# Side-chain swaps in a nanobody against GpW

An aspartate stands out on an alanine-rich helix of our target, the GpW protein from Burkholderiales, offering a charged hydrogen-bond acceptor amid mostly small, nonpolar neighbours.

Target sequence: MAGITLQQAQAQLDAWLAASAATATGQEYAIGTRKLRRADAAEIRQQIIFWQKQVALLSATPRSGPRGMRISYGVPR

Starting nanobody: QVQLVESGGGLVQAGGSLRLSCAASGRISDIRTIGWYRQAPGKQRELVAAIFSSGVELYGDFVKGRFTISRGNAKNTVYLQMNSLSVEDTAVYYCAAELPTEDYGVRLGPDGFDYWGQGTQVTVSS

Backbone model:
Amino acid sequence: MAGITLQQAQAQLDAWLAASAATATGQEYAIGTRKLRRADAAEIRQQIIFWQKQVALLSATPRSGPRGMRISYGVPR
Amino acid sequence: QVQLVESGGGLVQAGGSLRLSCAASGRISDIRTIGWYRQAPGKQRELVAAIFSSGVELYGDFVKGRFTISRGNAKNTVYLQMNSLSVEDTAVYYCAAELPTEDYGVRLGPDGFDYWGQGTQVTVSS
């Protein structure tokens, strides 16, 4: 992940979020050469979590206080 | 606060095209997603298309390549180009905007959008 910009990480997060929305209704969604389907839901969730962390790490504004950032998808960190 | 104003609706013959515009104003720097929804009489609002701030696009199943969402030069305007229209496309079309929240879950149903325009009527005559 070295060399990834905030803009690149945000685009990846958005793509996996769109995949989650599309596959939830039974559609396929393409990311690059990969076609994702409802059966890929666990991987889609893992990718969303990963890219949310990358976006947080690449943010120019650190969270105040000593605690790290939280992911609020309802998925524990 | 965000205000959304749709334009470009109207009457069109089947097979024709329309281009809808959505102009956003106010606190627009925080918008994550702008989308188009439609509602025909007696039906629920359904997603037509959405575009994320990154440029990622999403379309409803029924679109089947006929519609294209795009963002204008300034990121405060979003367009929906609608081609090959049929009578089943007759509906009120709404622009909607989603702001980031602590819950980053994908909520592209109507409940997931924070701001809505007044709607613009599209009527397709047979």

Numbering is sequential along each chain, with no antibody scheme. That aspartate is the target's Asp14, and the nanobody's CDR2 initially surrounds it with Phe52, Ser54 and Val56. All structures and effects here are computed rather than measured, and come from comparing predicted interfaces.

1. Histidine in place of Glu57, with arginine in place of Pro100, is classed as enhancing predicted affinity. Position 57 in CDR2 keeps its backbone hydrogen bond to target Tyr29, while position 100 in CDR3 has no steady contact either way. The pose shifts and the nanobody's Leu58 leaves target Ala22. These contacts do not explain the gain. Both swaps carry forward.

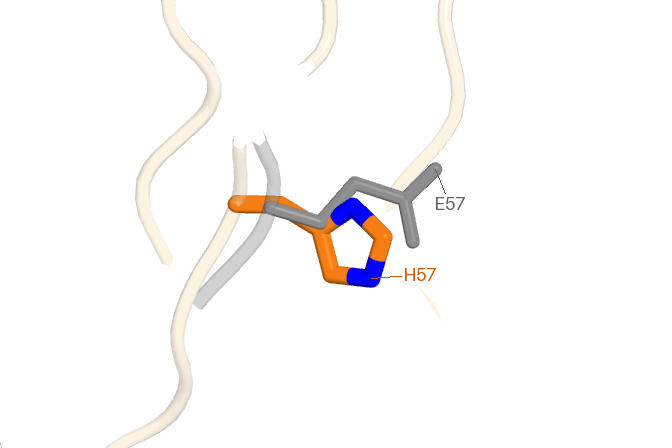
Histidine in place of Glu57, old side chain gray and new orange, with no target residue (blue in other close-ups) near enough to draw. Here and below, any dashes link polar atoms that lie close in one sampled model; the description keeps to bonds found in a majority of the models.

2. Predicted affinity with histidine in place of Ser54 and isoleucine in place of Leu58 turns out far lower than for the running best. Ser54 had packed against target Ala11 and hydrogen-bonded to Asp14, while Leu58 covered target Ala18 and Ala21. No reliable pose emerges; perhaps a ring or an earlier branch cannot fit so near the helix.

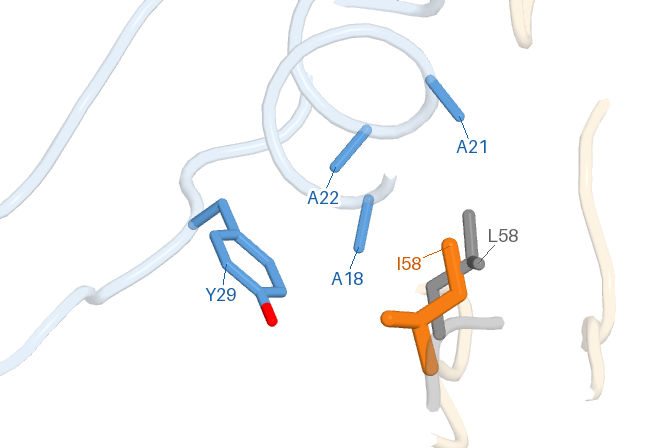
Isoleucine in place of Leu58, with target Ala18, Ala21, Ala22 and Tyr29.

3. Should we put tyrosine in place of Arg32 and arginine in place of Glu98, recognition is predicted to improve. In CDR1, Arg32 only grazed target Gln10, whereas tyrosine hydrogen-bonds to Gln10 and Asp14 and lies against the latter. The pose shifts, bringing the nanobody's Phe52 onto target Leu17. Position 98 in CDR3 makes no steady contact, so tyrosine is the likelier, though unproven, contributor. Both swaps join the running best.

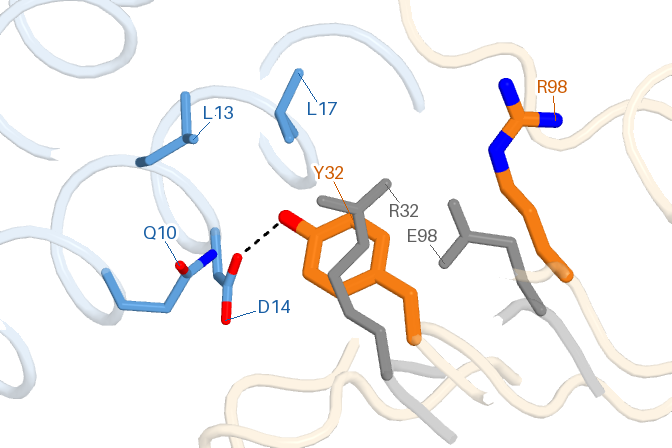
Tyrosine in place of Arg32 and arginine in place of Glu98, with target Gln10, Leu13, Asp14 and Leu17.

4. Asparagine in place of Phe52, with methionine in place of Leu108, is classed as sharply reducing predicted affinity. Phe52 had rested on target Asp14 and Leu17, and Leu108, in CDR3, on target Ala21. The placement becomes uncertain, plausibly because a small amide cannot replace the ring's broad nonpolar surface.

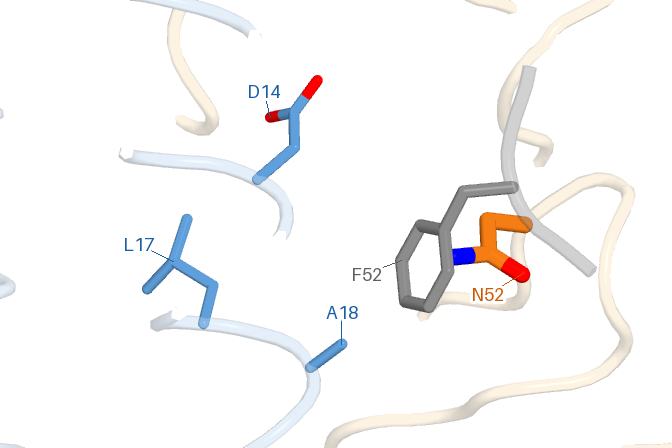
Asparagine in place of Phe52, with target Asp14, Leu17 and Ala18.

5. Modelled affinity with valine in place of His57 and tryptophan in place of Val106 comes out much lower. Position 57 loses its backbone bond to target Tyr29, and position 106 in CDR3 trades target Leu17 for Arg45. Other contacts form as the pose shifts, but CDR2 lets go of target Ala11, Ala15 and Gln27. The bulky indole may be levering the nanobody aside.

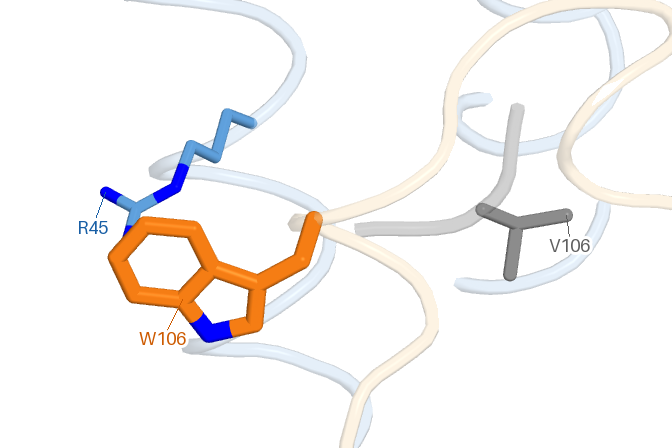
Tryptophan in place of Val106, with target Arg45 and the old binder laid onto the new pose.

6. Should glutamate return in place of His57, with valine in place of Gly105, recognition is expected to deteriorate. The pose shifts, yet the backbone bond to target Tyr29 survives, and position 105 in CDR3 still has no steady partner. The contacts leave this loss unexplained.

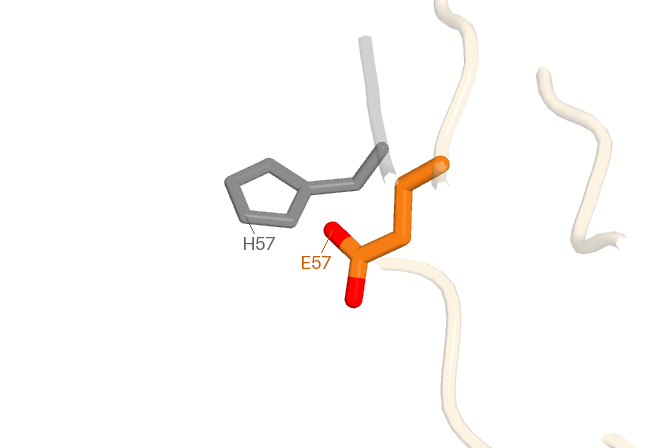
Glutamate in place of His57, with no target residue near enough to draw.

7. Phenylalanine in place of both Tyr32 and Leu108 counts as strongly affinity-reducing in the prediction. Position 108 still meets target Ala21, but ring 32 loses its hydrogen bonds to target Gln10 and Asp14 and settles against Leu17. The nanobody's Val56 also leaves target Ala15. The missing hydroxyl is the natural suspect, although extra bulk at 108 may contribute.

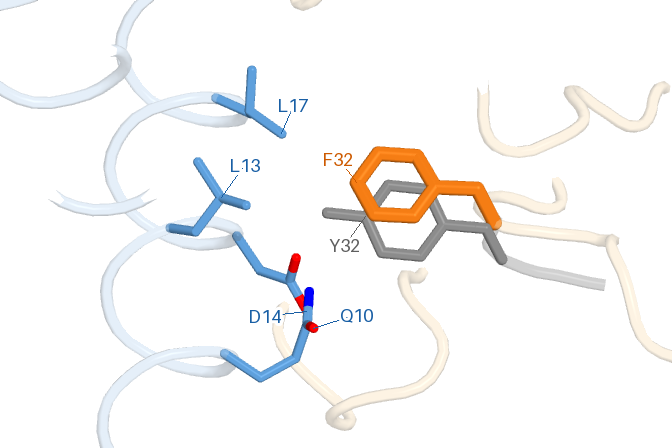
Phenylalanine in place of Tyr32, with target Gln10, Leu13, Asp14 and Leu17.

8. Computed affinity with phenylalanine in place of Val56 and tyrosine in place of Asp103 turns out far lower. Val56 had sat against target Asp14 and Ala15, while Asp103 in CDR3 had no steady contact. No dependable pose remains, possibly because a ring overfills the space beside the helix.

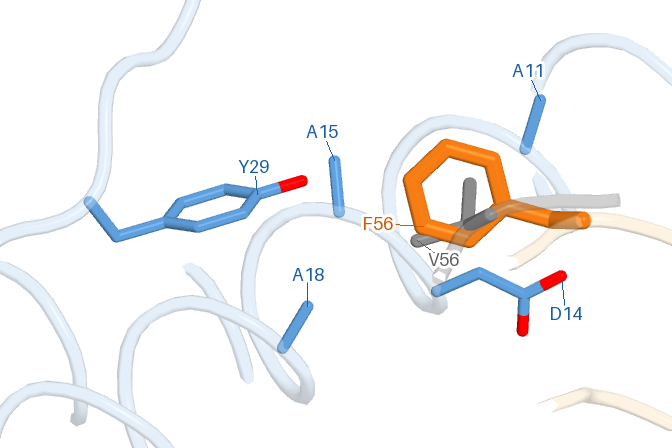
Phenylalanine in place of Val56, with target Ala11, Asp14, Ala15, Ala18 and Tyr29.

9. Should we put isoleucine in place of Leu58 and glycine in place of Tyr59, predicted recognition deteriorates badly. Position 58 gives up target Ala18 and Ala21 and merely brushes Tyr29, though glycine keeps the backbone bond to target Gln27. The shifted pose adds framework contacts, which apparently cannot make up for the nanobody's Val56 leaving the helix and His57 losing its backbone bond.

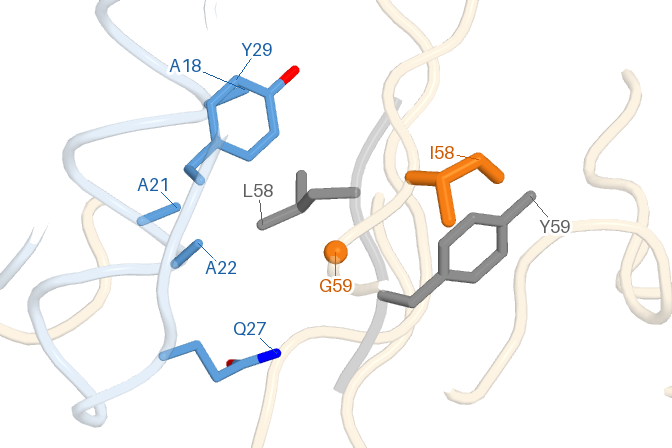
Isoleucine in place of Leu58 and glycine in place of Tyr59, with target Ala18, Ala21, Gln27 and Tyr29.

10. Asparagine in place of both Tyr32 and Arg100 is classed as greatly reducing modelled affinity. Asn32 still hydrogen-bonds to target Asp14 but loses the packing there and the bond to Gln10; position 100 loses its faint touch on that glutamine. New backbone bonds appear as the pose shifts, yet a small polar group seems a poor substitute for the phenol.

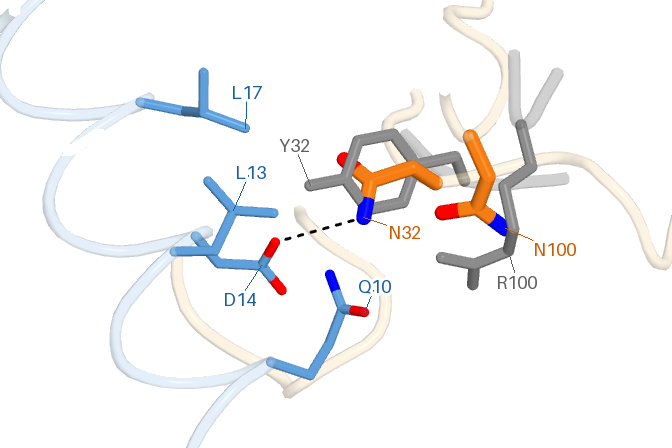
Asparagine in place of Tyr32 and Arg100, with target Gln10, Leu13, Asp14 and Leu17.

11. Predicted affinity with tryptophan in place of Phe52 and glycine in place of Leu108 ends up much lower. The indole keeps target Asp14 and Leu17 and adds Ala18, while glycine abandons target Ala21. The pose shifts, with new CDR3 contacts to target Leu17 and Arg45. Either the larger ring or the missing leucine could be responsible.

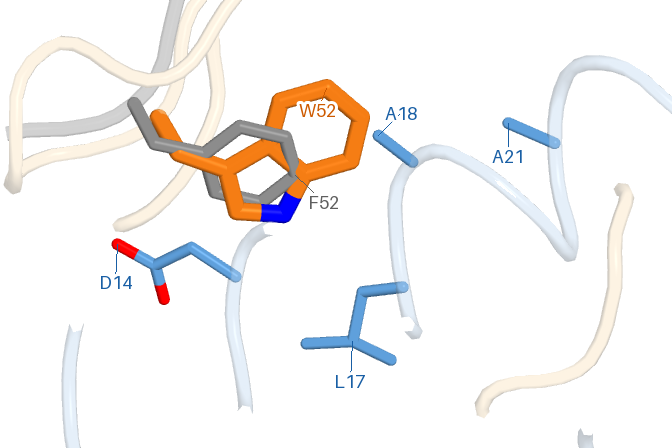
Tryptophan in place of Phe52, with target Asp14, Leu17, Ala18 and Ala21.

12. Should isoleucine go in place of Val56 and tyrosine in place of Arg100, recognition is expected to suffer severely. Valine had fitted against target Asp14 and Ala15, and arginine skimmed target Gln10. Without a trustworthy pose, we can only suspect that even one extra carbon crowds position 56.

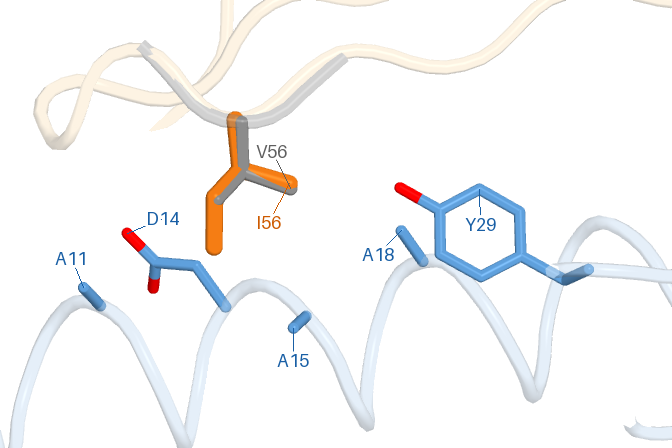
Isoleucine in place of Val56, laid onto the earlier pose, with target Ala11, Asp14, Ala15 and Ala18.

13. Leucine in place of Phe52, with lysine in place of Leu58, rates as strongly reducing predicted affinity. The original pair covered target Asp14, Leu17, Ala18 and Ala21, and the variant cannot be placed reliably. Lysine would bring a charge onto alanines that offer it no partner, perhaps compounding the loss of the ring.

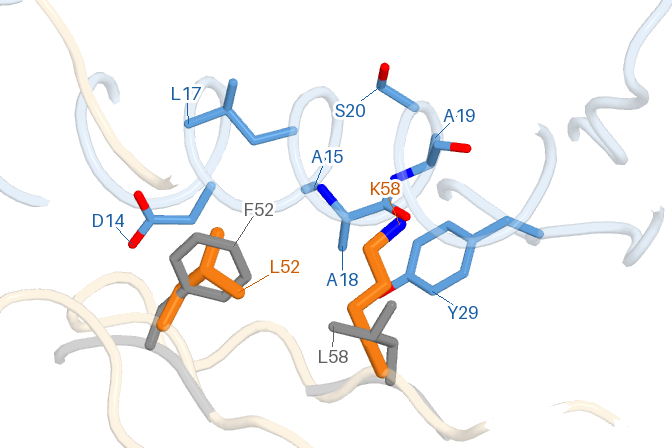
Leucine in place of Phe52 and lysine in place of Leu58, laid onto the earlier pose, with target Asp14, Leu17, Ala18 and Tyr29.

14. Computed affinity with leucine in place of Phe52 and threonine in place of Val56 turns out far lower. Packing against target Asp14, Ala15 and Leu17 gives way to an uncertain pose. Leucine preserves hydrophobicity and threonine roughly preserves shape, suggesting that this patch cares about a flat ring, a nonpolar neighbour, or both.

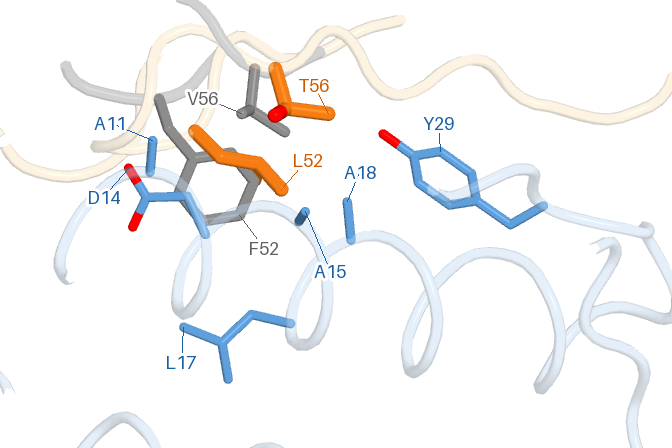
Leucine in place of Phe52 and threonine in place of Val56, laid onto the earlier pose, with target Asp14, Ala15 and Leu17.

15. Should we put arginine in place of Phe52 and tyrosine in place of Asp103, modelled recognition deteriorates steeply. Of the two, only Phe52 had steady partners, target Asp14 and Leu17. Arginine might in principle pair with that aspartate, but no convincing pose forms, which again hints at a need for the ring's packing.

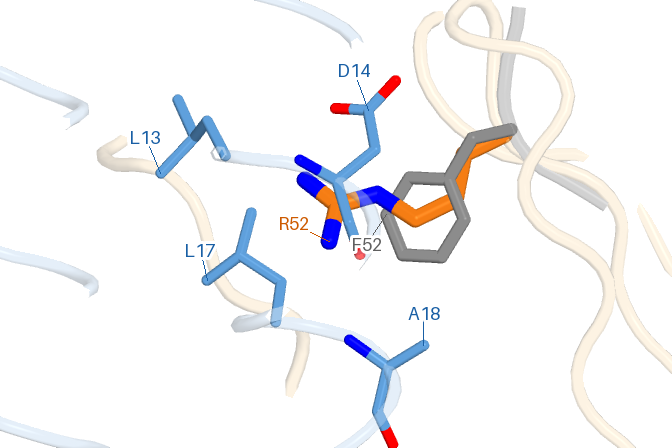
Arginine in place of Phe52, laid onto the earlier pose, with target Leu13, Asp14, Leu17 and Ala18.

16. Isoleucine in place of Thr33, with phenylalanine in place of Tyr104, is classed as enhancing predicted affinity. Position 33 in CDR1 has no steady contact before or after. In CDR3, ring 104 still grazes target Gln52 and now also brushes the target's tail, from Tyr73 to Pro76. A less polar ring may suit that largely nonpolar stretch, but such light contacts are weak evidence. Both swaps carry forward.

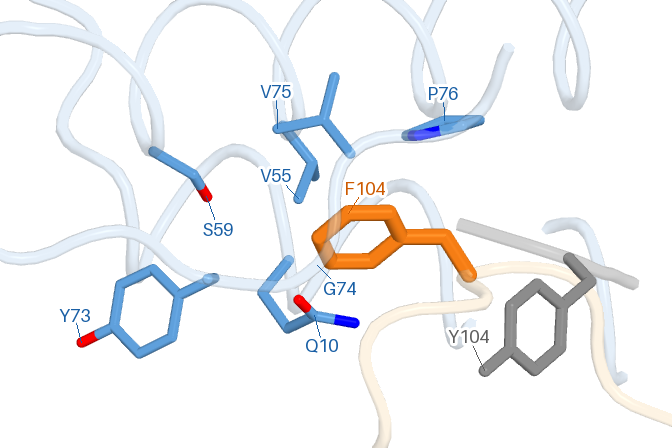
Phenylalanine in place of Tyr104, with target Tyr73, Gly74, Val75 and Pro76 and the old binder laid onto the new pose.

17. Predicted affinity with serine in place of Glu102 and leucine in place of Phe104 turns out essentially unchanged. Both CDR3 positions lose their glancing contact with the target's tail, while leucine still skims target Gln52. The tail contacts therefore seem to matter little, and the running best stands.

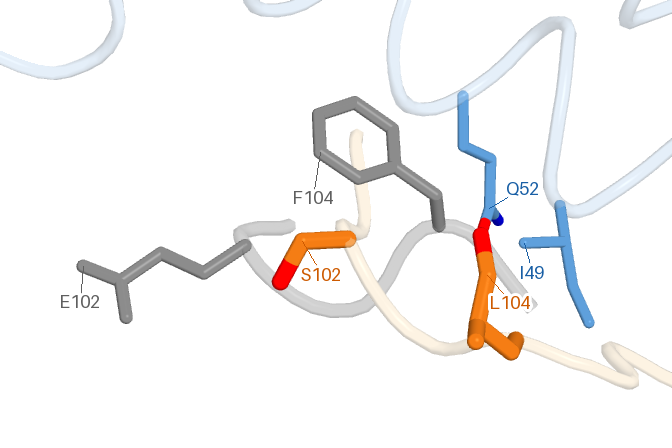
Serine in place of Glu102 and leucine in place of Phe104, with target Ile49 and Gln52 and the old binder laid onto the new pose.

The overall best comes from trial 16 and carries Tyr32, Ile33, His57, Arg98, Arg100 and Phe104. Its interface is modelled with confidence, and its predicted binding is far better than the starting design's.

Final nanobody: QVQLVESGGGLVQAGGSLRLSCAASGRISDIYIIGWYRQAPGKQRELVAAIFSSGVHLYGDFVKGRFTISRGNAKNTVYLQMNSLSVEDTAVYYCAARLRTEDFGVRLGPDGFDYWGQGTQVTVSS

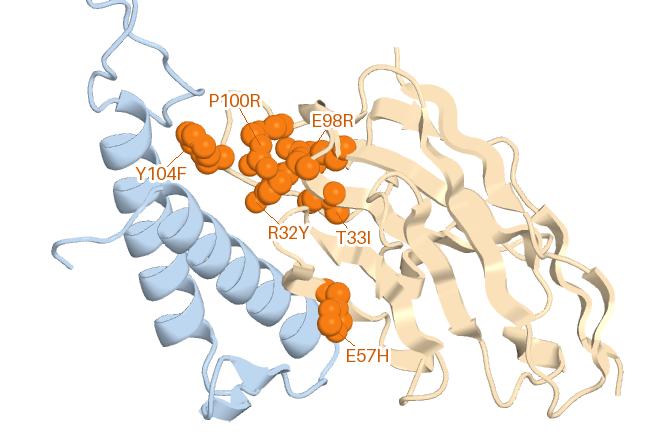
The final complex, target pale blue and binder pale orange, with side chains that differ from the start as orange spheres.

The predictions favor a binder that closely surrounds target Asp14. On the nanobody, that means tyrosine at 32 for both packing and hydrogen bonds, a small hydrogen-bonding serine at 54, phenylalanine at 52 and a compact valine at 56. Further along, nonpolar Leu58 and Val106 cover target Ala18, Ala21 and Leu17. The backbone at 57 and 59 bonds to target Tyr29 and Gln27, and framework Asp61 rests against target Thr25 and Gln27. Nanobody positions 102 and 104 look more forgiving.

Because swaps come in pairs, each preference is an inference. Taken together, the predictions argue against losing the hydroxyl or ring at 32, replacing the phenyl ring at 52, or adding bulk or charge where CDR2 lies against the target's alanines.